Side-chain edits in a minibinder against ATP synthase subunit delta

The target was ATP synthase subunit delta from Bacteroidota, or possibly one domain of it.

Target sequence: MLDSKVASRYAKSLIDLGKEQNALETLIKDMILIKDVCNENPDFITLLKSPVIRGDKKQAIIKEVFYNSFSSEVTKAFVEIILRKKRESILYAIAVSFISLYKEHYNIKIAKVTTAVPLSAEQKQSIIAQINKTEKATIELEEVVNKDIIGGLILRIEDKQLDESIRRKLLNLEMEFDENPYVREF

Starting binder sequence: MEEDDELIEILASILESNGFSADKDELKKAIKEAKNKKDGKAYVVFYKKDKNGEKVFRFRVNDGTIEFQDKSMTLFEIIFKAMFNVLKQ

In silico complex, binder last:
Amino acid sequence: MLDSKVASRYAKSLIDLGKEQNALETLIKDMILIKDVCNENPDFITLLKSPVIRGDKKQAIIKEVFYNSFSSEVTKAFVEIILRKKRESILYAIAVSFISLYKEHYNIKIAKVTTAVPLSAEQKQSIIAQINKTEKATIELEEVVNKDIIGGLILRIEDKQLDESIRRKLLNLEMEFDENPYVREF
Amino acid sequence: MEEDDELIEILASILESNGFSADKDELKKAIKEAKNKKDGKAYVVFYKKDKNGEKVFRFRVNDGTIEFQDKSMTLFEIIFKAMFNVLKQ
Repeated sequence: MLDSKVASRYAKSLIDLGKEQNALETLIKDMILIKDVCNENPDFITLLKSPVIRGDKKQAIIKEVFYNSFSSEVTKAFVEIILRKKRESILYAIAVSFISLYKEHYNIKIAKVTTAVPLSAEQKQSIIAQINKTEKATIELEEVVNKDIIGGLILRIEDKQLDESIRRKLLNLEMEFDENPYVREF
Repeated sequence: MEEDDELIEILASILESNGFSADKDELKKAIKEAKNKKDGKAYVVFYKKDKNGEKVFRFRVNDGTIEFQDKSMTLFEIIFKAMFNVLKQ
């Protein structure tokens, strides 16, 4: 069985438990913490995947790193199960899968916005409002600044690029606010 | 590779990822002193130098326990302490 498939099954079980225990709000915080610790410290993943390091030592390290920072007793109980099943090597994959399932459950869609310069808070709210005209979802903006883009703005939702009419409306809103100074250099 | 050697390699890699020069011999010395729980205190200092100046990672082994300079620990210091505690057992 593929590791991502196993991770998804654990994540689904944790989602279902979180619904039952009314603990989804605290569980998502804990899963984001696990993801962020692993992303910031790739060697921690190397430690968890090591076949040479005994499980009891991995367990002691996990407890010291996370248990004082976890928001939920459900998370602690779940990690104990993962350790007993010797599945700590996929803990990162479980956390990533849980976050994805959580966002699906609450109809949260990520809109990736690539611009040449950073967006103001007002511009971000206008982009969300334009997206909500066609998408019935809670929009989480992921801003990427790439000074080399052509056309001023790229907008993608769930790996789909939005149509030209939305793009044009957003470009018009950009012109109403402080615009990219590079574009206005004439 | 022995278990402790792999843990030391990972710990050294974590130090280096955070910009500190890792000295595995100093790590081994500090671990040995922590296991012995001597009244004599060991003070271990790692240095890094970046574009913003010199940073020092220092800790003391006192009666088998790690003490950091500040009361609150960064995420890096928490991971370091957790791994060190496993190694000193």

All structures and outcomes came from computing and comparing predicted interfaces, and none was measured.

The first candidate carried Ala82→Trp in binder helix 3, where alanine lay against the target's Ile61 and Glu64. It was a far poorer predicted binder than the starting design, which remained the reference. The binder could not be placed reliably, probably because a site fitted by a methyl group had no room for an indole ring.

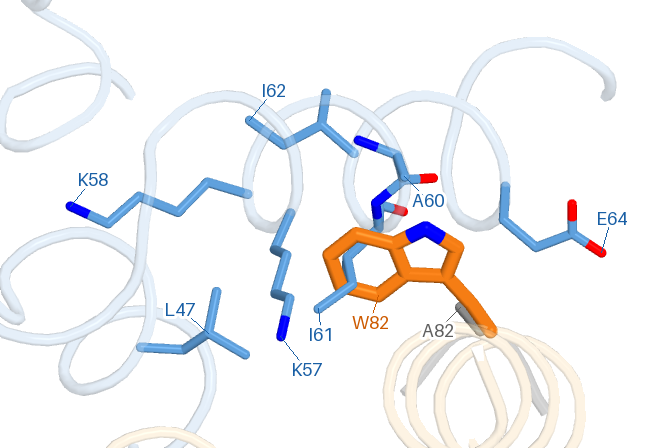
Ala82→Trp laid onto the reference pose near target Ile61 and Glu64, with the old side chain gray, the new one orange and target residues blue. Here and below, any dashes link polar atoms that lie close in one sampled model; the text goes by what most predictions agree on, which may be fewer bonds.

Met1→Asp changed a loop residue that only grazed the target's Val52. Predicted binding was essentially unchanged, and the edit was not kept. Asp1 made no steady contact, while the binder's Glu2 now touched Val52, suggesting that the first side chain mattered little.

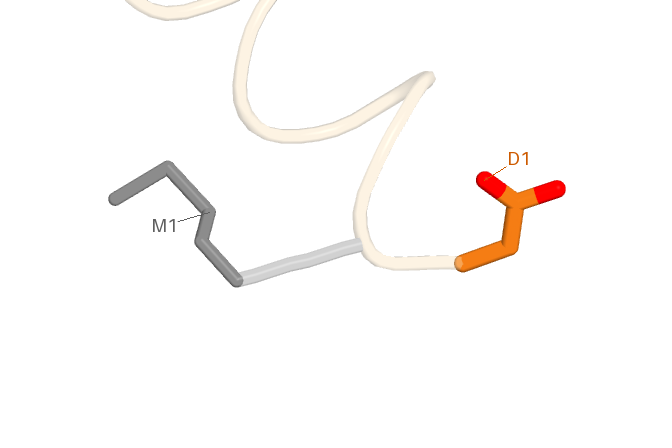
Met1→Asp, with the earlier binder laid onto the new pose and no target residue close enough to draw.

In helix 1, Ile10→Met replaced a side chain resting on the target's Asp43 and Leu47. This was predicted to be severely damaging, and no dependable pose emerged. Methionine is also hydrophobic, so the loss may have reflected a need for isoleucine's compact, β-branched shape.

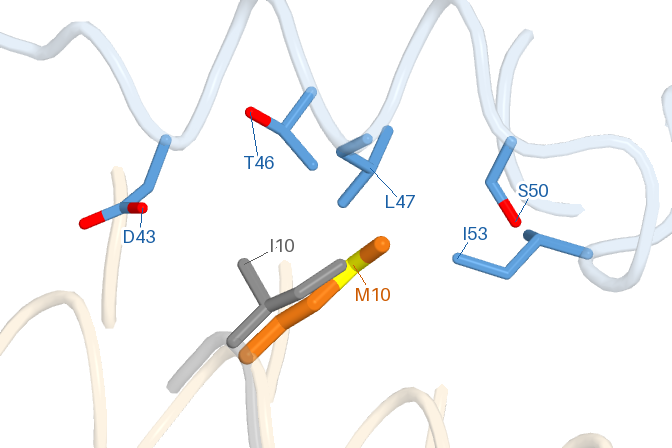
Ile10→Met beside target Asp43, Thr46 and Leu47.

Ser13→Thr altered a helix 1 residue that hydrogen-bonded to the target's Asp43. The candidate was a poorer predicted binder, with an uncertain placement. Threonine kept the hydroxyl, but its extra methyl may have turned that group away or suited the helix less well.

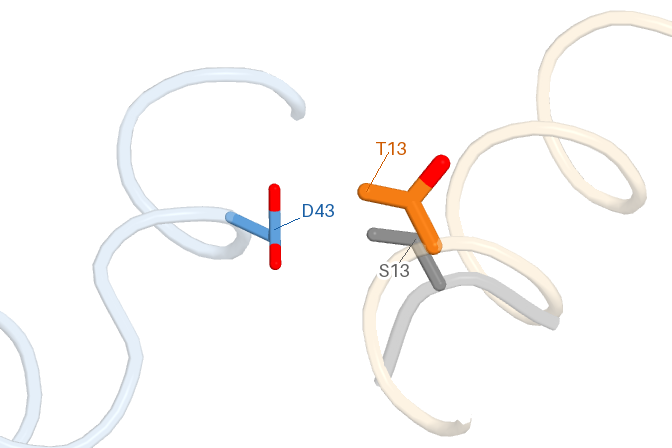
Ser13→Thr beside target Asp43.

Next came Glu3→Arg in helix 1. The glutamate lay against target Val52, Ile53, Arg54 and Lys57, with a hydrogen bond to the Arg54 backbone and a salt bridge to Lys57. The edit was predicted to be damaging. No reliable contacts could be assigned, but removing the carboxylate and putting a positive charge near two basic residues was a plausible cause.

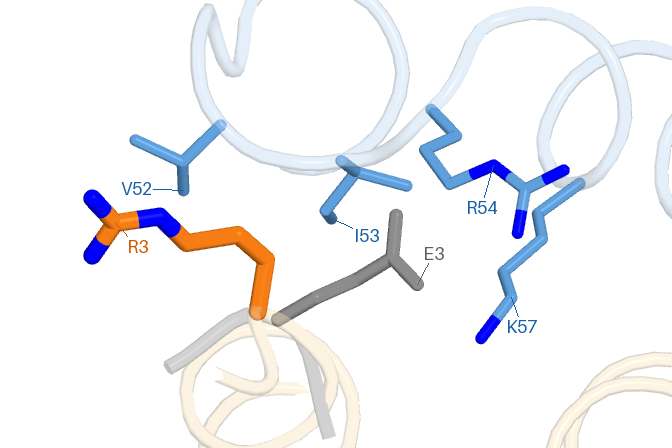
Glu3→Arg among target Val52, Ile53, Arg54 and Lys57.

Glu3→Leu exchanged the same salt-bridging glutamate for an uncharged, hydrophobic residue. A poorer predicted binder resulted, again without a trustworthy pose. Together, the two substitutions suggested that the carboxylate itself was valuable, and that merely avoiding repulsion was not enough.

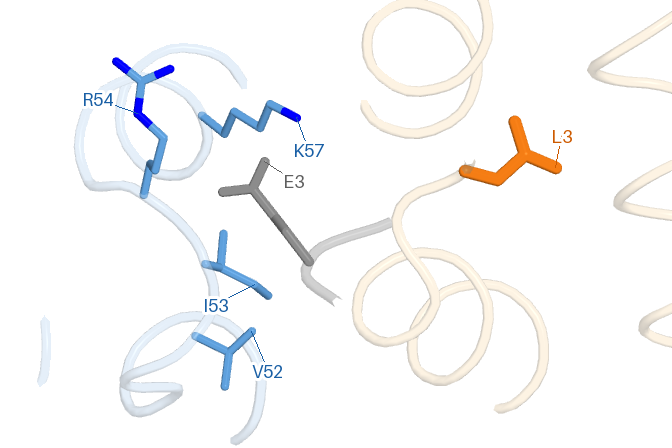
Glu3→Leu laid onto the reference pose near target Val52, Ile53, Arg54 and Lys57.

Glu6→Asp shortened a helix 1 side chain that hydrogen-bonded to the target's Ser50 and leaned on its Val52. The change was predicted to be damaging and left the binding geometry unclear. Since the charge was preserved, lost reach or aspartate's lower helix propensity was the likelier explanation.

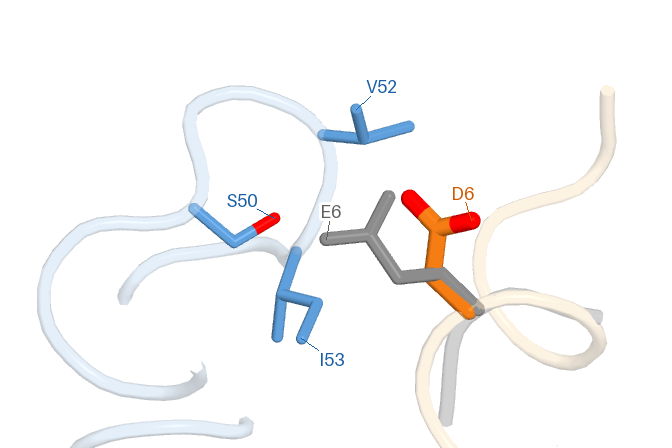
Glu6→Asp near target Ser50, Val52 and Ile53.

In helix 3, Met83→Asp replaced a residue nestled against the target's Leu47 and Ile61. This candidate was a much poorer predicted binder and had no well-defined pose. Burying a carboxylate against hydrocarbon side chains probably cost it its hydration without offering a polar partner.

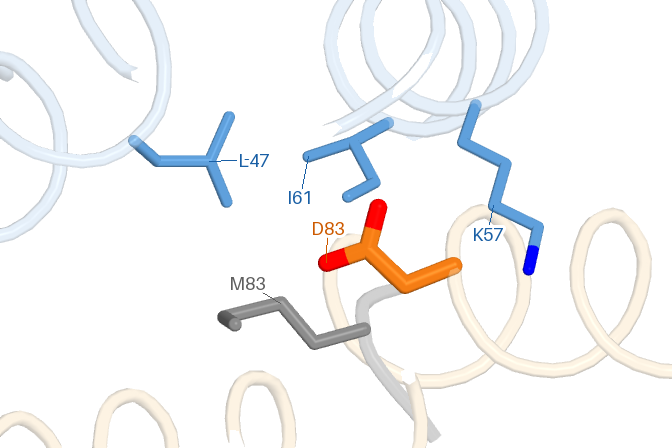
Met83→Asp laid onto the reference pose near target Leu47, Lys57 and Ile61.

Met83→Glu put a longer acid where methionine met the same two target residues. It too was predicted to be severely damaging, with the complex left uncertain. Glutamate is closer to methionine in length, so charge seemed to be the shared problem.

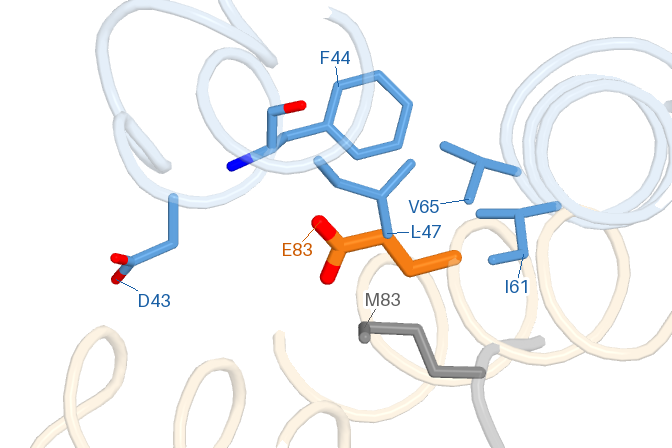
Met83→Glu laid onto the reference pose near target Phe44, Leu47 and Ile61.

Lys32→Glu reversed a charge in helix 2, where lysine had no steady contact with the target. The edit was predicted to be tolerated, with no real gain, and was not carried forward. Glutamate made no lasting contact either, as expected for a position outside the interface.

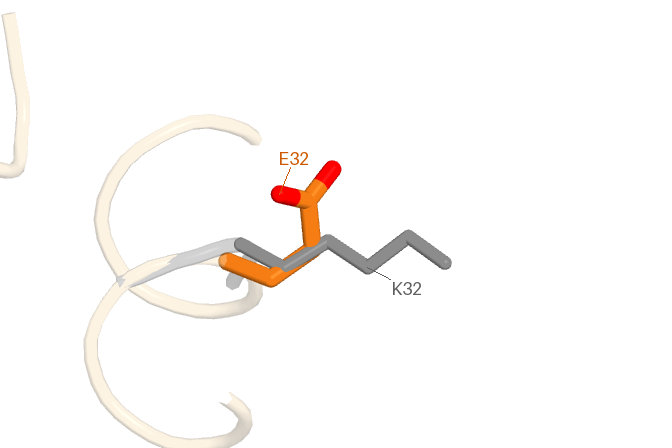
Lys32→Glu, with no target residue close enough to draw.

Met83→Ile put a branched hydrocarbon in place of the methionine touching target Leu47 and Ile61. The candidate was a better predicted binder and became the reference. Ile83 kept both partners, and the binder's Asn85 gained a hydrogen bond to the target's Glu64. Unlike the acids, isoleucine matched this nonpolar patch, and its lower flexibility may have made packing less costly than for methionine.

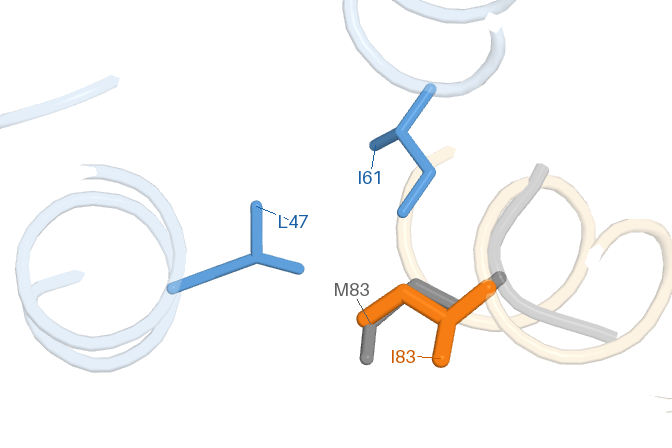
Met83→Ile beside target Leu47 and Ile61.

On that background, Ile14→Met changed a helix 1 residue lying against the target's Asp43. It was predicted to be advantageous and joined Ile83 in the reference. Met14 still touched Asp43, while the binder's Leu75 gained contact with the target's Glu40. A flexible side chain may have let the helices settle differently, though the local contacts did not explain the gain.

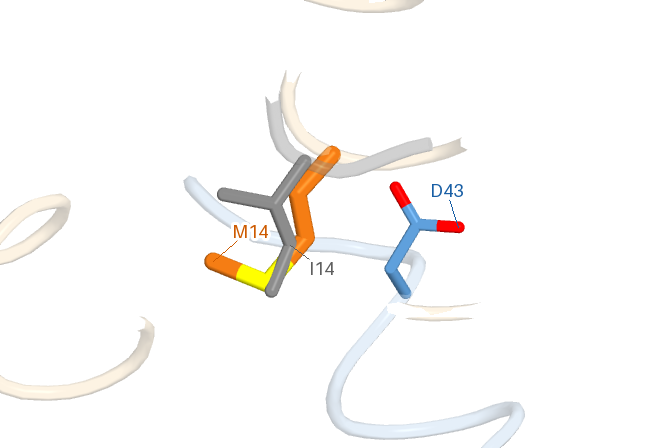
Ile14→Met beside target Asp43.

Ile10→Trp enlarged a residue that, in this reference, rested on the target's Leu47. The result was a far poorer predicted binder that could not be positioned with confidence. The rigid ring was probably too large for the space that isoleucine filled.

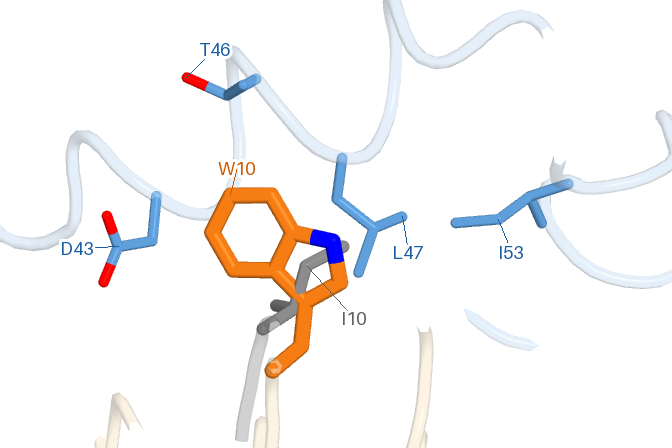
Ile10→Trp near target Asp43, Thr46, Leu47 and Ile53.

Val86→Tyr replaced a helix 3 valine tucked against the target's Lys57 and Ile61. The prediction was of severe damage, and no credible pose was found. As at position 82, an aromatic ring probably crowded a closely fitted surface.

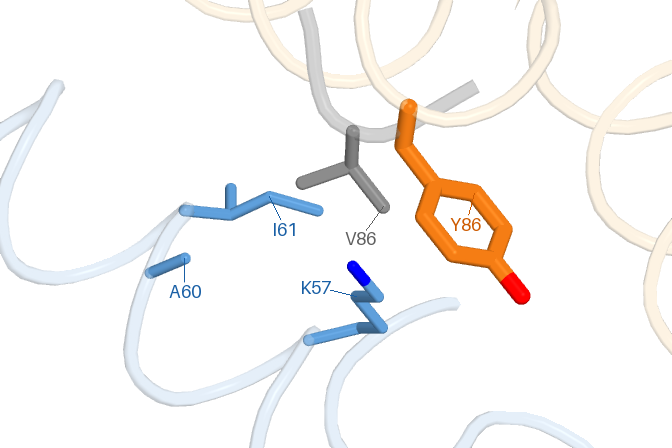
Val86→Tyr near target Lys57, Ala60 and Ile61.

Ile10→Leu kept the size of the side chain touching target Leu47 but moved its branch point. This made a poorer predicted binder, although the loss was smaller than with methionine or tryptophan. Leu10 touched the target's Asp43 and Thr46 as well as Leu47, so wider contact did not mean a better prediction. All three substitutions were consistent with a preference for isoleucine's particular shape.

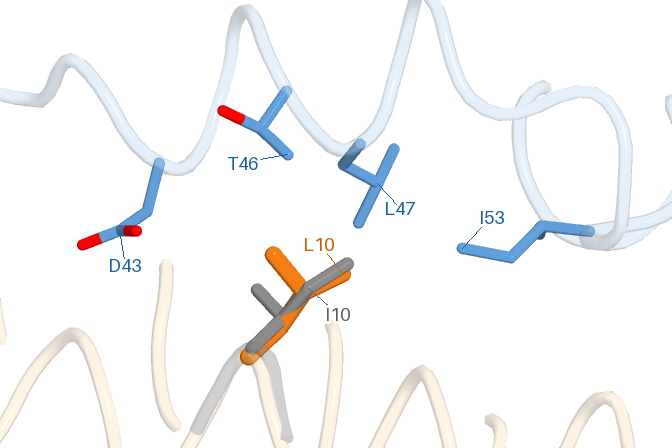
Ile10→Leu near target Asp43, Thr46, Leu47 and Ile53.

Ser17→Arg changed a helix 1 serine that hydrogen-bonded to the target's Asp43. The edit was predicted to be advantageous and was kept. Arg17 formed a salt bridge with Asp43 and lay against the target's Pro42, while binder Leu75 lost its contact with target Glu40. Charge pairing and the added packing probably outweighed that loss.

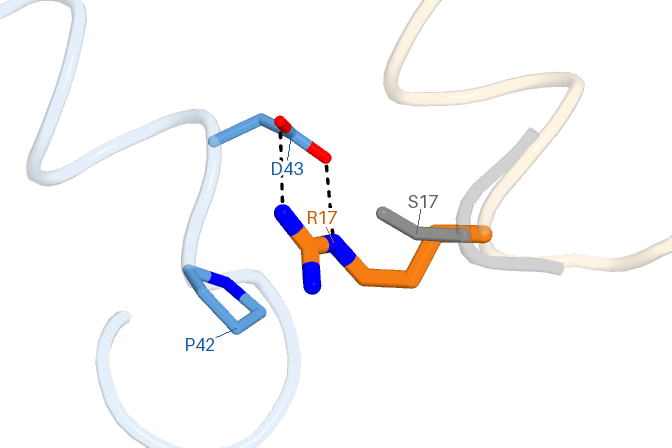
Ser17→Arg beside target Pro42 and Asp43.

The best design overall combined Ile14→Met + Ser17→Arg + Met83→Ile. It was a far better predicted binder than the start, and its interface was modelled with confidence. The hydrogen bond seen earlier from binder Asn85 was not among its contacts.

Final binder sequence: MEEDDELIEILASMLERNGFSADKDELKKAIKEAKNKKDGKAYVVFYKKDKNGEKVFRFRVNDGTIEFQDKSMTLFEIIFKAIFNVLKQ

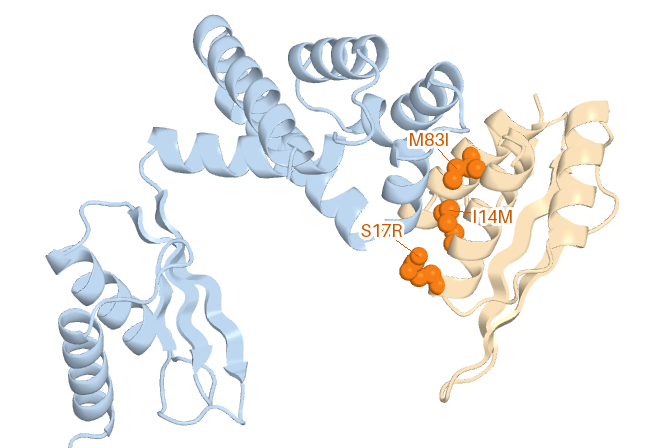
The whole final complex, with the target pale blue, the binder pale orange and the changed side chains Met14, Arg17 and Ile83 as orange spheres.

The predictions favored a binder that laid helices 1 and 3 over the target's hydrophobic Leu47, Ile53, Ile61 and Val65. Compact nonpolar side chains suited this surface: isoleucine at binder positions 10 and 83, alanine at 82 and valine at 86. The binder's Leu7, Leu75, Ile78 and Ile79 also contributed packing but were never varied.

Around that core, the predictions favored complementary polar groups. Binder Glu3 and the untested Asp4 paired with target Lys57, and binder Glu6 reached target Ser50. The target's Asp43 was best served by serine at 13, methionine at 14 and arginine at 17. The changes to avoid were bulky aromatics at 10, 82 or 86, acids at 83, loss of the acid at 3, and even conservative swaps at 6, 10 or 13.